# Antibody Fv substitutions against a Streptomyces ANTAR domain-containing protein

Target, an ANTAR domain-containing protein from Streptomyces: MRAENAWLRRALAGRPVIDQARGILMATAECTAEQAWYILRQTSQHANRKVREVAGEVVADATGTVPPGPVRTHLREAVRRHRAARREAS

Starting Fv, numbered sequentially along each chain: VH: EVQLQQSGPELVKPGASVKVSCKASGYPFTLSVIYWVKQNHGESLEWIAYILPFLDLAFYNQKFQGKATVTLDKSSSTAFMHLNSLTSEDSAVYYCARRVINFVFWGQGTLVTVSA VL: QAVVTQESALTTSPGETVTLTCRSSTGAVTEENFLNWVQEKPDHLFSGLIGVGNVRNPGVPARFSGSLTGDKAVLTITGAQTEDEAIYFCALRFNDNWVFGGGTKLTVL

Modelled complex:
């Protein structure tokens, strides 16, 4: 488990934290880069936290640096809402 | 080496339920999306559902709402699909597939036969 | 309801170039449809060949190439080999729904 997350840390090294979080969402949440940005902003709004702080927690969560925190709950809900909105528009 | 190992074939009676497993190895389980796909007798494919292991969140093809429930166990890197209230129309081969951008790796399939 | 249409069967010979097509009932196939080509070999052996942006997946031979030509998607096998005998599916995404084509059975004689 931690060895797998170390691989992710190396793949993300040197990129701004928001770009790192967007890449993680694209790989793990079936979204485009634009949708990943929208989802991060929605998570930021609902969590009442800065987007950069949200992104940092997403990266820390995905790389196994810290246990899952409240940002993940807001992130899950933001993804669910995004999917529901797309289904209605189609 | 990436592998998706599915559980063995199932022979069940109408009205029963079945739970198909898909064990992933060779890549971080949370860095992928797991799809479930049905292959009908005519060789046609239909997507059933997908699950996001990172978020533990599942999405369903409307045709399979109420028929399929997908879950996962992160500690064993295993995804599950539960099919309920089986009829002969559910007799098919069911696949899990790992998607990271593209559908690259597929499980070997699980034959489900519903026989009176 | 989107329908994705492929040739049901094609026959070719070793060394020949063959093209398989994939059409959408909703209009032209574009990059927004997240085109994927999947190969089924005997005994239910599925693998992804080419995906978004017509990029070959790792390990896929260079004889396989994809393109968006006119209003359709095309899979080209340049210099077909006997082991290429398989069923080829295209999959297109329409919002959050994936639709697979009926598959093309390629015979190499």
């Amino acid at each position: 488990m931690r060895a797998e997350n170390a691989w992710l840390r190396r793949a993300l090294a040197g990129r701004p934290v928001i770009d790192q979080a967007r890449g993680i969402l694209m790989a793990t949440a079936e979204c485009t880069a634009e949708q990943a940005w929208y989802i991060l902003r929605q998570t930021s709004q609902h969590a009442n936290r800065k987007v950069r702080e949200v992104a940092g927690e997403v990266v820390a969560d995905a790389t196994g640096t810290v246990p899952p925190g409240p940002v993940r709950t807001h992130l899950r809900e933001a993804v669910r809402r995004h999917r529901a909105a797309r289904r209605e528009a189609s | 080496e990436v592998q998706l190992q599915q559980s063995g074939p199932e022979l069940v009676k109408p009205g029963a339920s079945v739970k198909v497993s898909c064990k992933a190895s060779g890549y971080p389980f949370t860095l992928s999306v797991i799809y479930w796909v049905k292959q009908n007798h005519g060789e046609s494919l239909e997507w059933i559902a997908y699950i996001l292991p990172f978020l533990d969140l599942a999405f369903y093809n409307q045709k399979f709402q109420g028929k399929a429930t997908v879950t996962l166990d992160k500690s064993s890197s295993t995804a599950f699909m539960h099919l309920n209230s089986l009829t002969s129309e559910d007799s098919a081969v069911y696949y899990c597939a790992r998607r990271v951008i593209n559908f690259v790796f597929w499980g070997q399939g699980t034959l489900v036969t519903v026989s009176a | 309801q989107a329908v994705v249409t492929q040739e049901s069967a094609l026959t070719t010979s070793p060394g020949e170039t063959v093209t398989l097509t994939c059409r959408s009932s909703t209009g032209a196939v574009t990059e927004e449809n997240f085109l994927n080509w999947v190969q089924e070999k005997p005994d239910h052996l599925f693998s992804g060949l080419i995906g978004v942006g017509n990029v070959r997946n790792p390990g896929v031979p260079a004889r396989f190439s994809g393109s968006l030509t006119g209003d359709k998607a095309v899979l080209t096998i340049t210099g077909a080999q006997t082991e290429d005998e398989a069923i080829y599916f295209c999959a297109l995404r329409f919002n959050d729904n994936w639709v697979f084509g009926g598959g093309t059975k390629l015979t190499v004689l």

All structures and changes in binding described here were computed, not measured.

## 1. Heavy V33L, Y50F and F59W with light N95G

Together, these substitutions were predicted to reduce affinity relative to the starting design, which remained the parent. Without its hydroxyl, heavy F50 lost the hydrogen bond to target R83, and it no longer packed against target E30. Heavy W59 lost target R80, while heavy L33 kept its contacts and light G95 stayed peripheral. The missing hydrogen bond was a plausible cost, although no substitution was isolated.

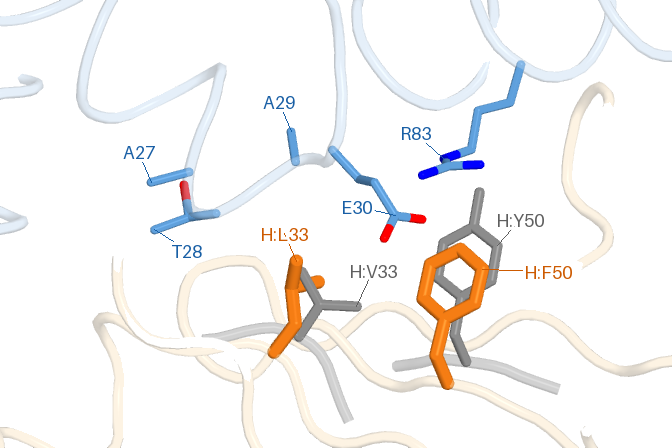
Heavy V33L and Y50F near target T28, E30 and R83, with old side chains gray, new ones orange and target residues blue. Only one of the repeated predictions is pictured each time, with dashes for its possible hydrogen bonds; the description keeps to bonds found in a majority of the models.

## 2. Light V55T

Light V55T appeared to leave predicted affinity about where it was and was not kept. Neither side chain at this CDR-L2 position made steady contact with the target.

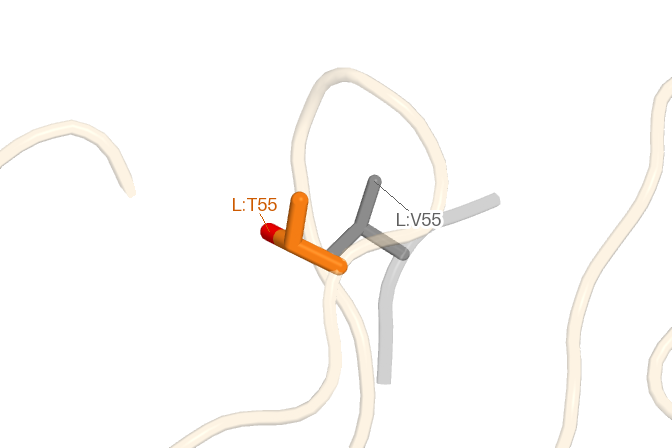
Light V55T, with no target residue close enough to draw.

## 3. Heavy L31E

The heavy L31E variant was a worse predicted binder than the parent. In CDR-H1, leucine had packed against target L8, whereas glutamate only grazed the area. A carboxylate probably suited this partly hydrophobic patch poorly, especially near target E4.

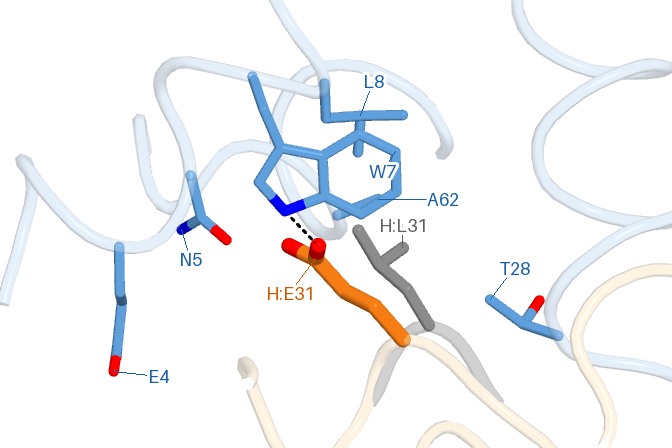
Heavy L31E beside target E4, W7, L8 and A62.

## 4. Heavy Y50W, F59K and R99K with light R93K

Predicted target engagement fell sharply with this candidate, and no reliable pose emerged. In the parent, heavy Y50, heavy R99 and light R93 all contacted target E30, while heavy F59 lay against target V79, R80 and R83. Disturbing the E30 contacts and placing lysine beside arginines could both have contributed.

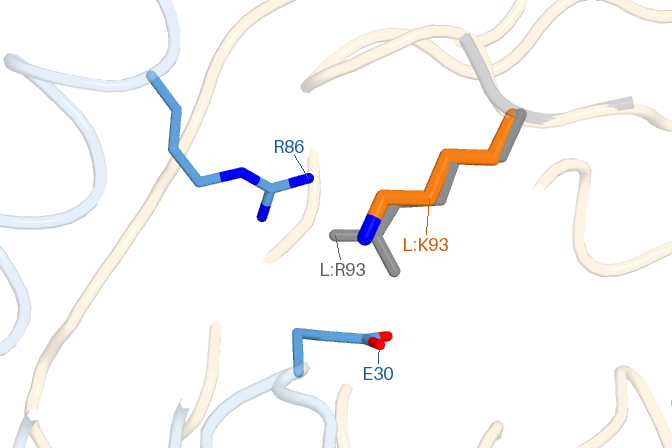
Light R93K near target E30 and R86, with the variant laid onto the parent's pose.

## 5. Heavy Y27F, F29I and L31F with light F34Y

This mutant was expected to bind about as well as the parent and was not kept. Heavy F27 packed against target W7, heavy F31 covered target N5, W7, L8 and A62, and heavy I29 made no steady contact. Light Y34 hydrogen-bonded to the backbone of target C31 and T32. Lost packing by heavy V33 and R99 may have offset these gains.

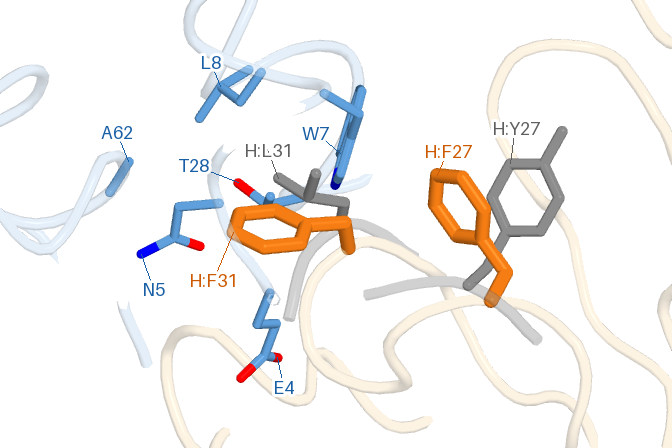
Heavy L31F and Y27F near target N5, W7, L8 and A62.

## 6. Heavy V33R

Heavy V33R was predicted to reduce affinity relative to the parent. Valine in CDR-H1 had packed against target T28 and E30. Arginine hydrogen-bonded to the backbone of target A27 and T28 but formed no salt bridge with E30, against which heavy Y50 and R99 stopped packing. The long side chain may have crowded its neighbors.

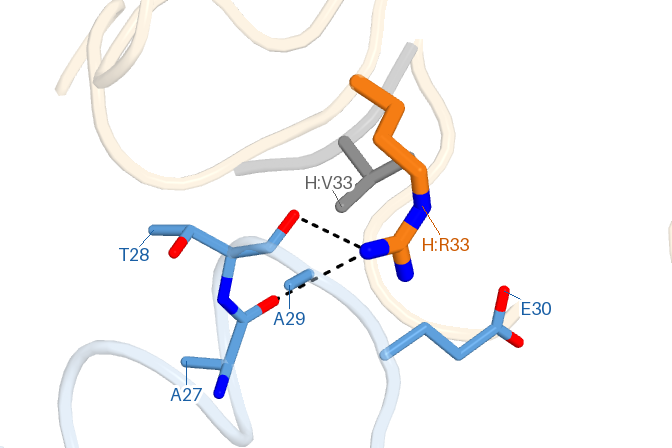
Heavy V33R beside target A27, T28, A29 and E30.

## 7. Light F34N

Light F34N seemed to leave predicted affinity essentially unchanged and was not kept. Asparagine gave up the CDR-L1 ring's packing against target T32, suggesting that this contact contributed little in the parent.

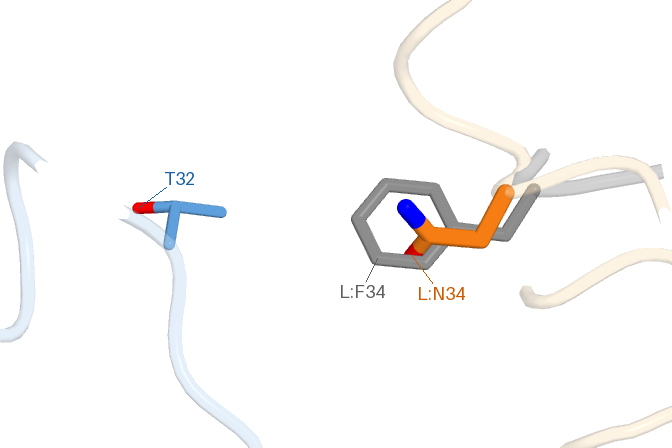
Light F34N near target T32.

## 8. Heavy T30I

The heavy T30I variant was a better predicted binder and became the parent. Like threonine, isoleucine at this CDR-H1 position only brushed the target, so any benefit was probably indirect. Heavy L31 gained packing against target T28, and light E32 formed a salt bridge with target R86. Heavy R99 traded packing against target E30 for a hydrogen bond to the target M26 backbone.

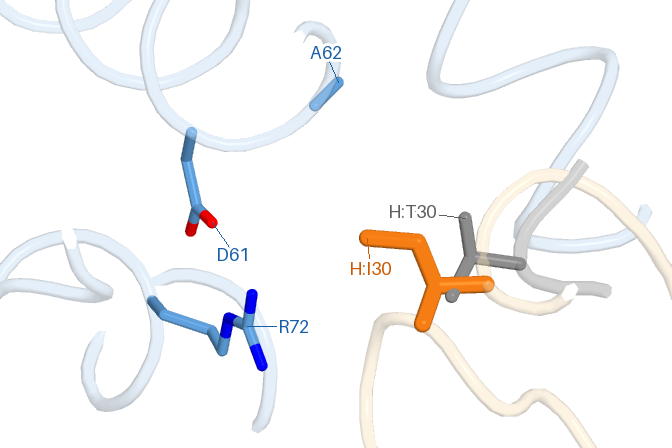
Heavy T30I near target D61, A62 and R72.

## 9. Heavy F54N

Heavy F54N greatly reduced predicted target engagement. In CDR-H2, phenylalanine had packed against target T28, D61, A62 and R72 and made a backbone hydrogen bond with R72. Asparagine retained only T28. The small polar side chain apparently could not replace the broad hydrophobic surface of the ring.

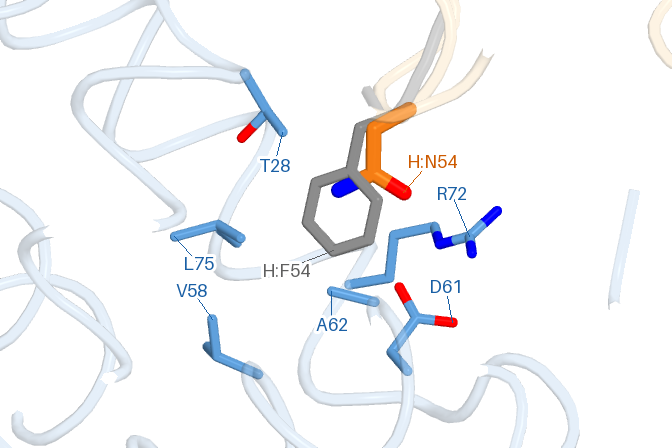
Heavy F54N among target T28, V58, D61, A62, R72 and L75.

## 10. Light V55T

On the new parent, the light V55T mutant was expected to bind much as the parent did and was not kept. The position still made no steady contact. Packing of heavy L31 against target T28 and of light N95 against target R87 lapsed without evident cost.

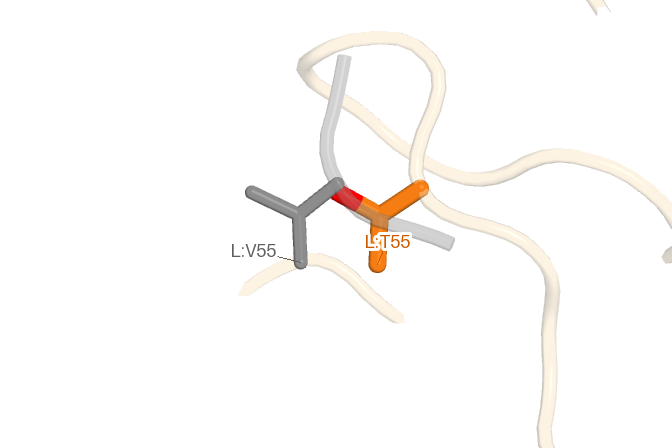
Light V55T, with no target residue within drawing distance.

## 11. Light W98K

Light W98K was predicted to enhance affinity and was carried forward. Tryptophan in CDR-L3 had scarcely reached target E30, whereas lysine formed a salt bridge with it. This charge pairing probably helped, as may new packing of heavy F54 against target V58 and light F34 against target T32. Heavy L31, V33 and Y50 lost some packing.

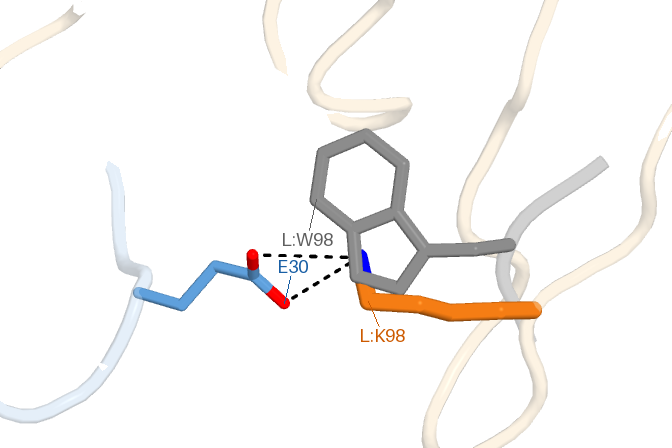
Light W98K beside target E30.

## 12. Heavy P28N, Y35K and R99F with light F34W

These substitutions appeared to leave predicted affinity far below the parent's. Heavy K35 gained a salt bridge with target E30, but heavy F99 could not keep the one arginine had made, and light K98 lost its own. Heavy N28 added a hydrogen bond to target N5, while light W34 lost target T32. Disrupted pairing around E30 was a likely, though unisolated, cause.

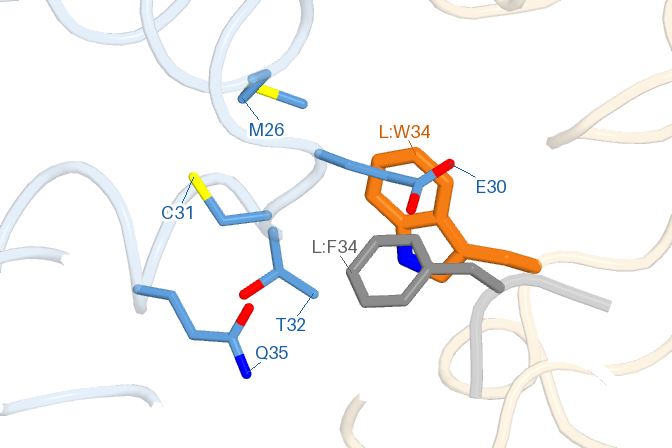
Light F34W near target M26, E30, C31, T32 and Q35.

## 13. Light N95S

The light N95S variant was about as good a predicted binder as the parent and was not kept. Serine in CDR-L3 retained packing against target R87 and exchanged packing against target R86 for a hydrogen bond to the target R83 backbone, apparently an even trade.

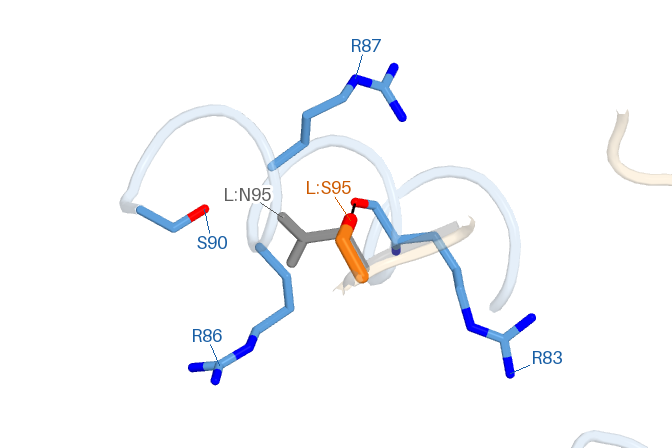
Light N95S near target R83, R86, R87 and S90.

## 14. Heavy D56G, F59D and R99E with light K98F

Predicted engagement was far weaker than the parent's, and the complex could not be modeled with confidence. Heavy R99E and light K98F removed side chains that had formed salt bridges with target E30, and the former introduced a like charge. Heavy F59D removed a ring from target R83, whereas heavy D56 had been peripheral. Repulsion at E30 was plausible, but the effects could not be separated.

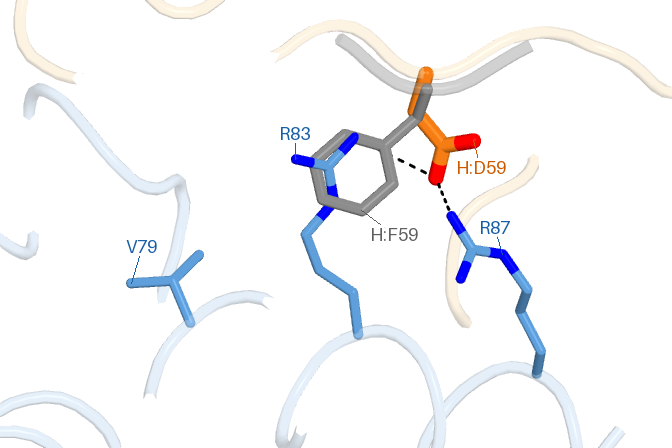
Heavy F59D near target V79, R83 and R87.

## 15. Heavy I34M, L52I and A58T with light G53T

This mutant was expected to bind about as avidly as the parent and was not kept. Heavy I52 packed against target A29 as leucine had, consistent with a conservative aliphatic exchange. The other positions made no steady contact. A new salt bridge between heavy D56 and target R76 brought no evident net gain.

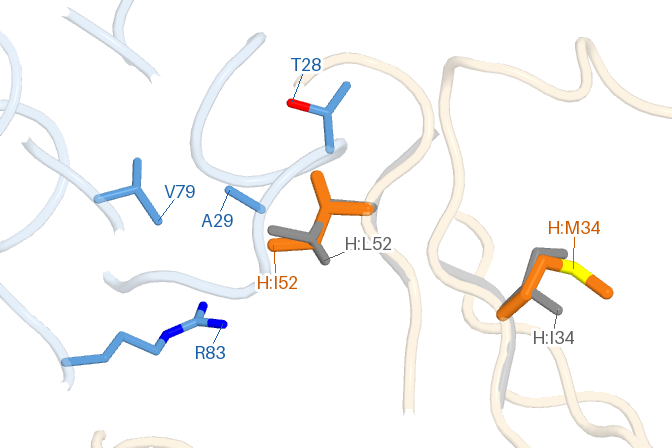
Heavy L52I and I34M, shown with target T28, A29, V79 and R83.

## 16. Heavy Y35H

Heavy Y35H was predicted to roughly preserve affinity and was not kept. Tyrosine in CDR-H1 had hydrogen-bonded to and packed against target E30, which histidine only grazed. The nearby heavy R99 and light K98 may have made the tyrosine dispensable.

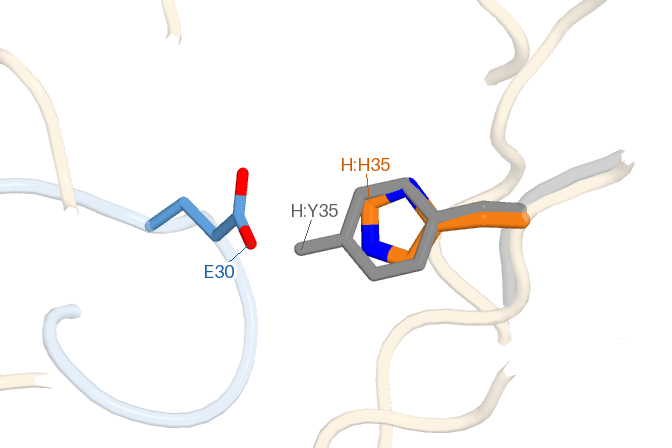
Heavy Y35H near target E30.

## 17. Heavy P53I and F103S with light V55T and N95S

This combination appeared to raise predicted affinity above the parent's and was kept. Light S95 only skimmed target R83, R86 and R87, and the other substituted positions made no steady contact. Heavy L31 shifted from target L8 to T28 and A62, and heavy V33 gained target T28. Heavy F54 lost target V58 and its backbone hydrogen bond with target R72. The light substitutions had each been neutral alone, hinting at an indirect effect of the heavy ones, but the contacts did not settle the cause.

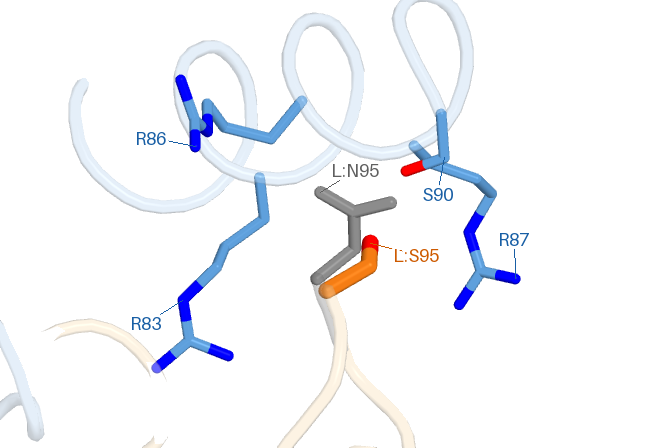
Light N95S beside target R83, R86, R87 and S90.

## Final design and target preferences

The best design carried heavy T30I, P53I and F103S with light V55T, N95S and W98K. It had a confidently modeled interface and was predicted to bind far better than the starting Fv.

Final sequence: VH: EVQLQQSGPELVKPGASVKVSCKASGYPFILSVIYWVKQNHGESLEWIAYILIFLDLAFYNQKFQGKATVTLDKSSSTAFMHLNSLTSEDSAVYYCARRVINSVFWGQGTLVTVSA VL: QAVVTQESALTTSPGETVTLTCRSSTGAVTEENFLNWVQEKPDHLFSGLIGVGNTRNPGVPARFSGSLTGDKAVLTITGAQTEDEAIYFCALRFSDNKVFGGGTKLTVL

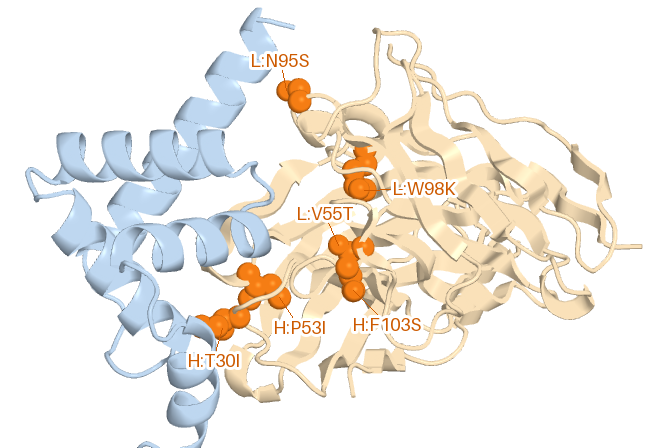
The final complex, with the target pale blue, the binder pale orange and side chains differing from the start as orange spheres.

The predictions favored a hydrophobic CDR-H2 face. This meant a large ring at heavy 54 against target T28, D61 and A62, supported by aliphatic residues at heavy 52, 55 and 57 against target A29, L75, R76 and V79. Heavy Y50 and F59 met target R83, and were changed only in combinations that fared worse. Heavy 31 appeared to suit a nonpolar side chain, and heavy 33 a compact one.

The predictions also favored positive charge around target E30. Heavy R99 and light R93 formed salt bridges with it in the final model, and lysine at light 98 had helped when introduced, although its bridge was not among the final contacts. Acidic light E32 and D96 complemented target R83, R86 and R87. Heavy 35 and light 34, 55 and 95 tolerated the single substitutions tried.

The substitutions to avoid, by prediction, were glutamate at heavy 31, arginine at heavy 33 and asparagine at heavy 54. Replacing heavy R99 also looked risky: every candidate that did so fared far worse, although each carried other substitutions.